The starting design is a nanobody modelled against a VOC domain-containing protein from Paenibacillus, where it lies across several strands and their adjoining loops.

Target sequence: MTGAKHGEIARRSGELKEPRLVIRVDDVEGMIERIMQSGGKIIKQRTEIAEIGMVYASFEDTEGNIVNIVGDM

Starting nanobody: QVQLQESGGGLVQAGDSLRLSCAASGRTSSILGMGWFRQAPGKEREFVAGINSRNGRTHYADFVKGRFTISRDNVKNTVYLQMNSLKPEDTAVYYCAAIDAALLQLGVSSLMYWGQGTQVTVSS

Co-folded model of the target and the binder:
């Protein structure tokens, strides 16, 4: 399997189409507010990972990048 | 990219204790936490216990009521489930799960890697 063919298929399937950054923060709610004030758009609202007491959210920055932020509850 | 291996299951009698282990290997640096779920025949998989890898805080399903304790050995990348005062209703396949920030990075819908499961059977 050549790397070029595999990479093109994965990119078209969406798994690698828009790679996402993951940023660990101390205050997810505050970071969401700052992102919205800077022109970002919330894609996924604050979502709890109750099993381990964490929260995350996703947003799109002004250049179209998908960013995930994650922190403790 | 994360492999989970459970061990410690078996057949015991009501009132007995068991200790399950789950060793994580592979790319473990982005694991946010680990936990245990269980599935009895004909039922849906349900949460049992979880531990946050960063701050060590633990979380339990209501049915546990202090009978089970989750803990972690950071050096071995292993979590444990100490199960005391076992009842026949605890009979199930117990699955280890790892919650991994790298899955957010890939944009996939599931945040968890799963082990293959270990059977716990409690006879009366």

Numbering runs sequentially along each chain, not by an antibody scheme, and residues are the nanobody's unless marked as the target's. All structures and outcomes here are computed: a score of the predicted interface, rather than an experiment, settles each comparison.

Framework residues F37 and F47 rest against target E51, and L32 in CDR1 meets target M54. In CDR2, N52 and H59 hold the target loop around I52, N52 and N55 hydrogen-bond to target D72, and R54 forms salt bridges with target D26 and D72. CDR3 lays I99, L104, Q105 and L111 over target V22, I49, I52, Y56 and N68. This design is the current lead until a variant beats it.

With N55->D + A102->R + Y113->I, predicted binding is weaker. D55 replaces a hydrogen bond to target D72 with a nearby like charge, and N52 loses its own bond to that aspartate as the pose shifts. R102 and I113 find no lasting partner. Repulsion is a tempting explanation, but R57 now pairs with target D72, and simultaneous mutations cannot be judged separately.

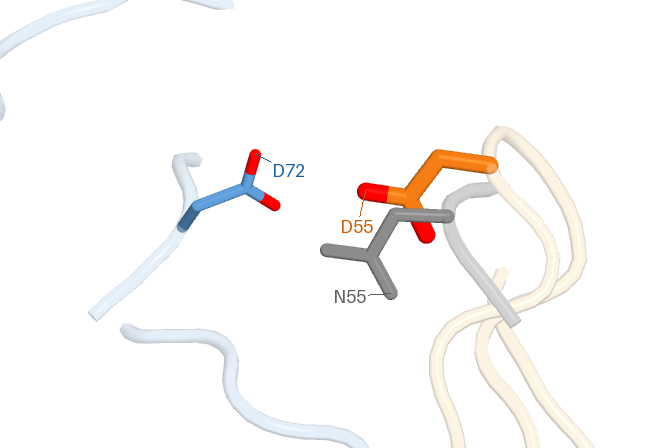
N55->D beside target D72, with the old side chain gray, the new one orange and target residues blue. Here and below, any dashes link polar atoms that lie close in one sampled model; only those that persist from model to model count as bonds in the text.

N52->K + Q105->Y + L111->V is far inferior by the score. Previously, N52 bonded to target I52 and D72, Q105 lay along target R20 and V22, and L111 covered target I49 and Y56. The variant cannot be placed reliably, so its contacts are unknown. Disturbing all these footholds together may be too much.

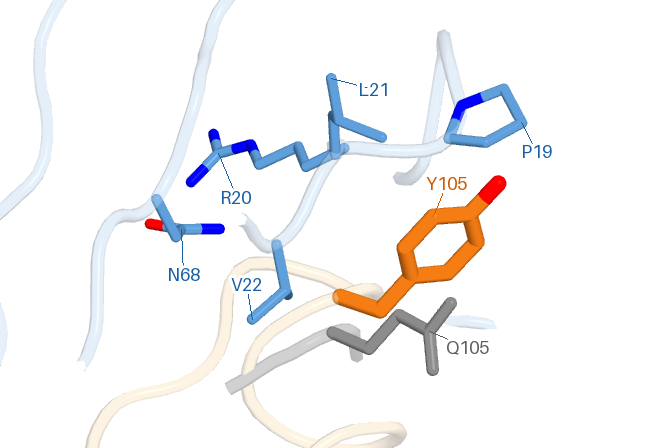
Q105->Y with target P19, R20, L21, V22 and N68.

Under A102->R + G107->P + Y113->I, the modelled interface improves. Where alanine made no stable contact, R102 forms a salt bridge with target E18 and leans on target P19. The nanobody shifts, bringing A101 to target V22 and N68 while giving up the N52 and N55 bonds to target D72. P107 only grazes target K44, but proline restricts the backbone and may help shape CDR3. This variant becomes the current lead.

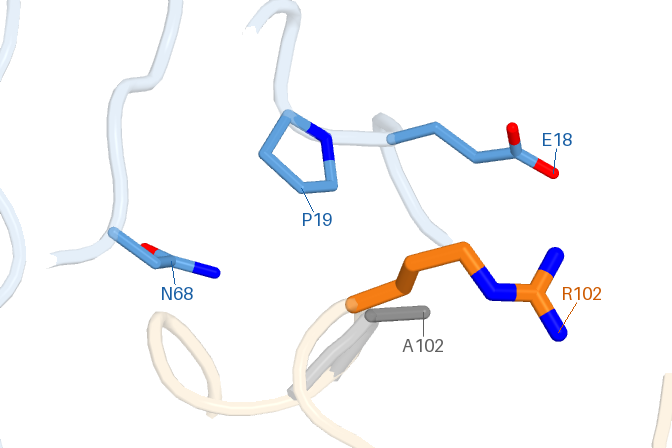
A102->R with target E18, P19 and N68, the old binder overlaid on the new pose.

R102->I + V108->S + S109->E reduces predicted binding. Isoleucine lacks arginine's reach and charge, and the contacts with target E18 and P19 disappear. S108 and E109 add little. N52 and N55 regain target D72 in the shifted pose, apparently too little to offset losses that include the A101 and Q105 bonds to target N68.

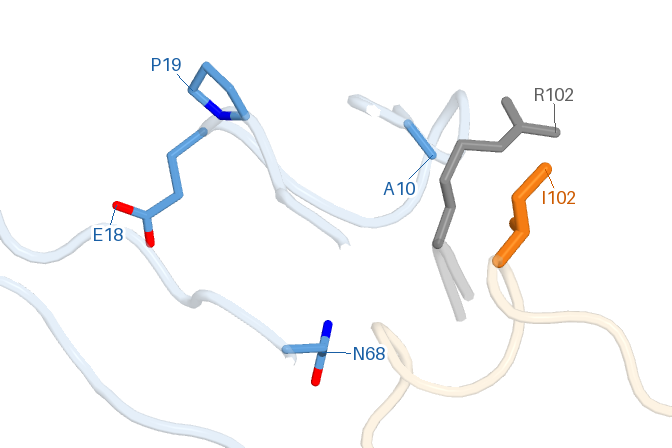
R102->I with target A10, E18, P19 and N68.

For M112->W, predicted binding is stronger. Methionine scarcely reached target E51, whereas the broad tryptophan ring packs against it, and the N52 and N55 bonds to target D72 return. As a lone mutation, it earns the credit, probably by filling space beside the target loop. W112 joins the current lead.

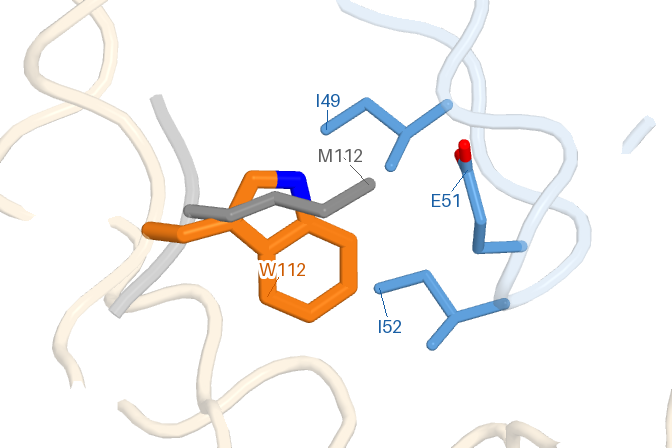
M112->W beside target I49, E51 and I52.

A101->E + S109->D + S110->Q leaves predicted binding essentially unchanged. E101 keeps alanine's contacts with target V22 and N68 and adds a salt bridge to target R24, while Q110 reaches target G7 and R11. Polar groups must shed water to pair up, which may explain why the extra contacts bring no advantage. The mutations are not kept.

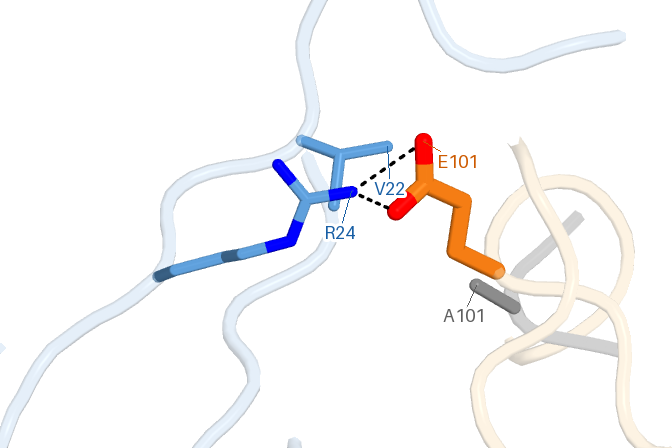
A101->E with target V22 and R24.

L32->I + I51->V + I113->L comes out about level with the current lead, which stays. I32 covers target M54 and V70 as leucine did, and V51 remains at the fringe of target E51 and I52. L113 drops a contact with target A4. These swaps preserve hydrophobic character and most of the packing.

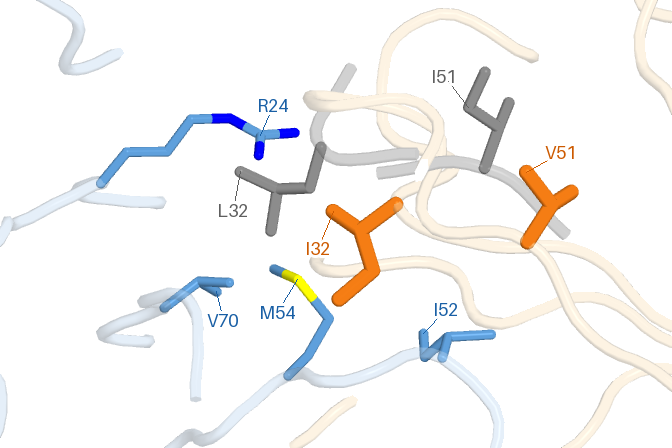
L32->I and I51->V with target R24, I52, M54 and V70.

R54->F + A101->P + V108->Y is expected to hurt. In the current lead, R54 lies against target R24, a like charge, and phenylalanine keeps that packing without the repulsion. P101 retains alanine's contacts, and Y108 adds a hydrogen bond to target E51. The contacts do not explain this loss.

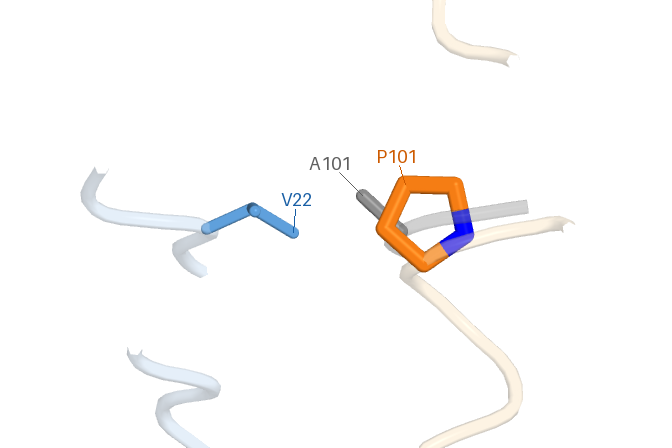
A101->P beside target V22.

With L104->E + P107->E + L111->I, the modelled interface deteriorates. L104 sat against target Y56 and N68, but glutamate leaves that site, plausibly because burying a charge there is costly. I111 contacts target I49 in place of Y56, and Q105 loses target K17, I66 and N68. A new salt bridge from E107 to target R20 does not rescue the shifted pose.

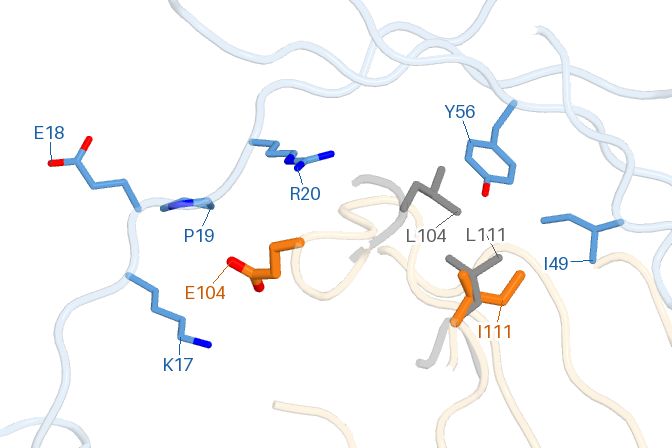
L104->E and L111->I with target K17 to R20, I49 and Y56, the old binder overlaid on the new pose.

N55->D alone makes no appreciable difference to predicted binding and is not adopted. Again a hydrogen bond to target D72 gives way to a like charge, and again R57 pairs with that aspartate, perhaps compensating. This cautions against blaming D55 alone for the first variant's result.

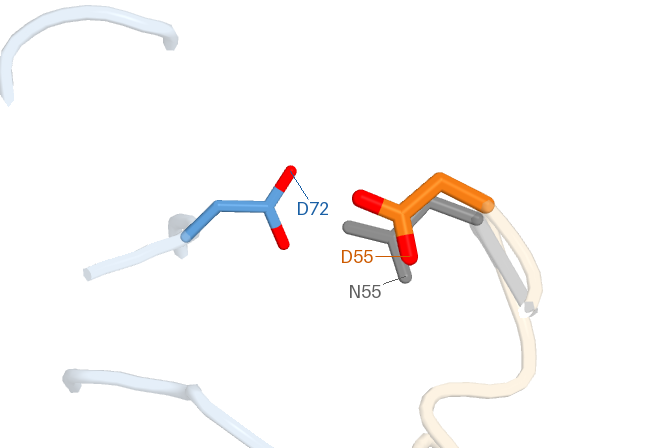
N55->D next to target D72.

H59->I + Q105->K + S109->A is inferior by the score. Glutamine's amide can both donate and accept hydrogen bonds, and Q105 bonded to the target's N68 and K17 backbone while resting on target I66. Lysine, whose side chain only donates, keeps none of this. I59 also loses histidine's contact with target E51 as the pose moves, so the cost may be shared.

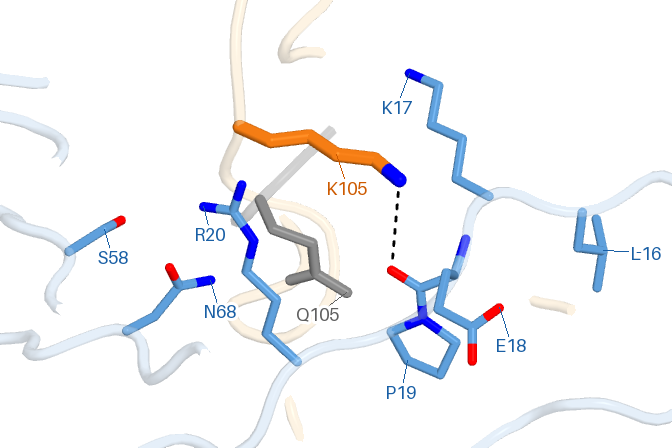
Q105->K with target L16 to R20, S58 and N68.

Predicted binding is much weaker for G50->A + L103->I + L111->Q. Q111 hydrogen-bonds to target Y56 where leucine packed against it, A50 meets target E51, and I103 hardly engages. The pose shifts, separating L104 from target N68 and N55 from target D72. The tyrosine may prefer a hydrophobic neighbour, although the added methyl at position 50 could also displace the nanobody.

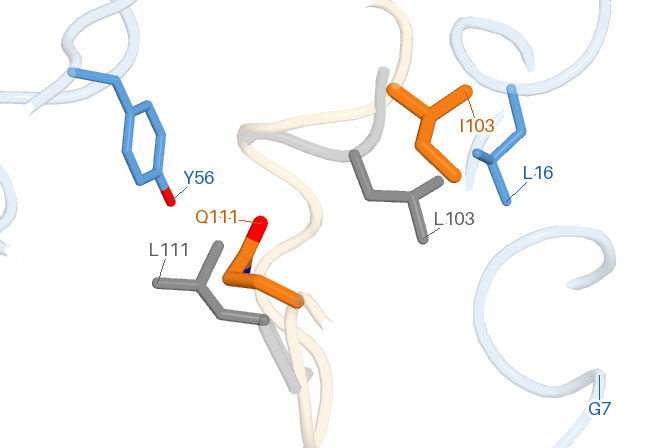
L111->Q and L103->I with target G7, L16 and Y56.

After R54->G + R102->A + P107->G, predicted binding is reduced. G54 gives up most contact with target R24, and A102 cannot reach target E18 or P19. As with isoleucine at 102, the pose shifts, A101 loses its bond to target N68 and Q105 leaves target I66. The repeated pattern suggests that R102 helps seat its neighbours.

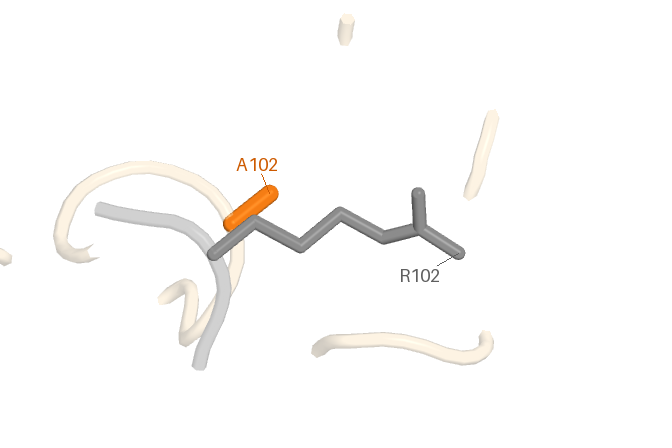
R102->A with the old binder overlaid on the new pose and no target residue near enough to draw.

P107->G + S110->D + W112->F makes the modelled interface deteriorate sharply. The smaller F112 ring only brushes target I49 and E51, and D110 has no consistent partner. In the altered pose, A101 leaves target V22 and N68, and R102 comes off target P19. Losing tryptophan's bulk and proline's stiffness together may unseat CDR3.

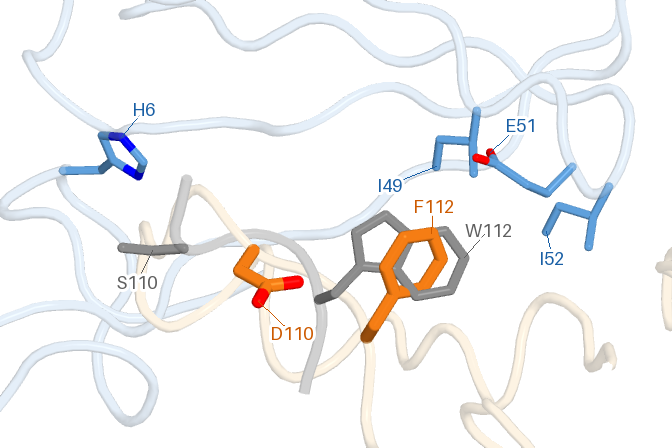
W112->F and S110->D with target H6, I49, E51 and I52.

R27->K + L32->A + L104->V roughly ties with the current lead by the score and is set aside. K27 loses arginine's salt bridge to target E18, and A32 keeps target M54 but not V70. As the pose adjusts, V104 nestles among target I49, M54, Y56 and N68. Unlike glutamate, a smaller hydrophobic residue seems to suit this site, though gains could be masking losses.

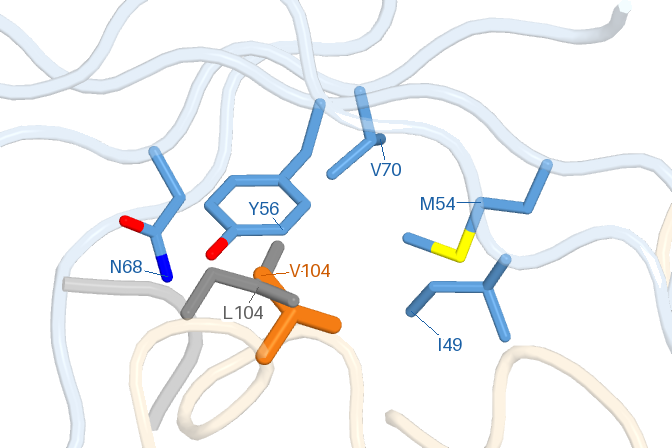
L104->V among target I49, M54, Y56, N68 and V70.

R54->N + R57->I + V108->E is superior by the score. N54 still lies against target R24, now without a like charge, and adds a hydrogen bond to target D72. I57 makes no persistent contact, and E108 only skirts target K44, T47 and Y56. The neutral amide is the most visible explanation, but each mutation also lowers the nanobody's net charge, and none is tested alone. All are carried forward.

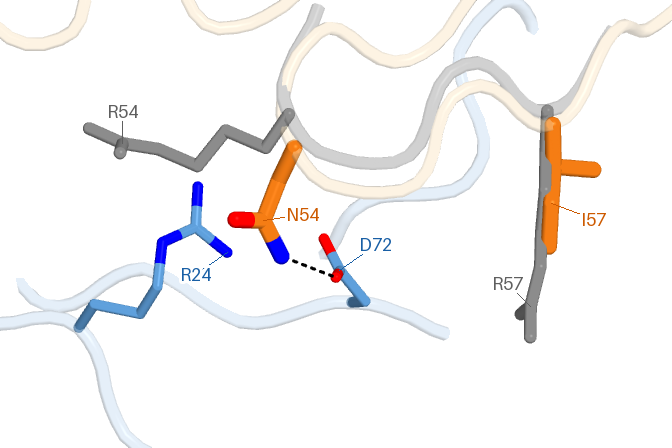
R54->N and R57->I with target R24 and D72.

That variant is the best overall, with predicted binding far stronger than at the start and a confidently modelled interface. It carries R54->N + R57->I + A102->R + G107->P + V108->E + M112->W + Y113->I.

Final nanobody: QVQLQESGGGLVQAGDSLRLSCAASGRTSSILGMGWFRQAPGKEREFVAGINSNNGITHYADFVKGRFTISRDNVKNTVYLQMNSLKPEDTAVYYCAAIDARLLQLPESSLWIWGQGTQVTVSS

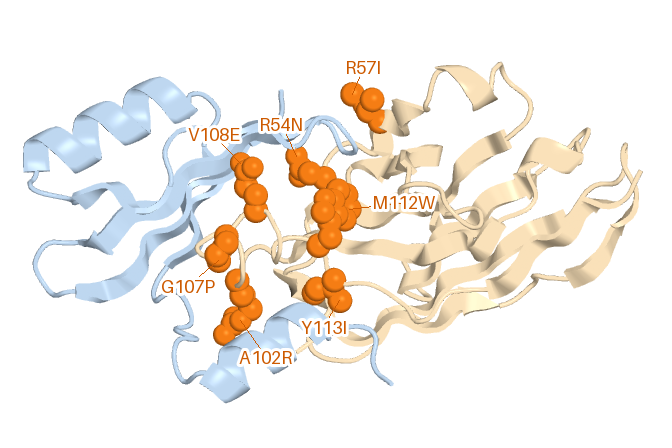
The final complex, with the target pale blue, the binder pale orange and side chains that differ from the start as orange spheres.

Against this target, the predictions favor hydrophobic packing flanked by well-matched polar contacts. I99, L104 and L111 supply aliphatic side chains to the target patch of I49, I52 and Y56, while L32 covers target M54 and V70. Tryptophan at 112, the only gain traced to a single mutation, joins F47 and H59 around target E51. On one flank, the models favor arginine at 102 for target E18 and glutamine at 105 for target K17, I66 and N68, probably supported by proline at 107. On the other, neutral amides at 52, 54 and 55 bond to target D72, although aspartate is tolerated at 55 in the W112 background.

The changes to avoid, inferred mostly from combined mutations, are polar or charged residues at 104 and 111, a smaller ring at 112, and the loss of R102, Q105 or P107. An added salt bridge or hydrogen bond does not by itself promise stronger predicted binding, especially if CDR3 loses its packing along the way.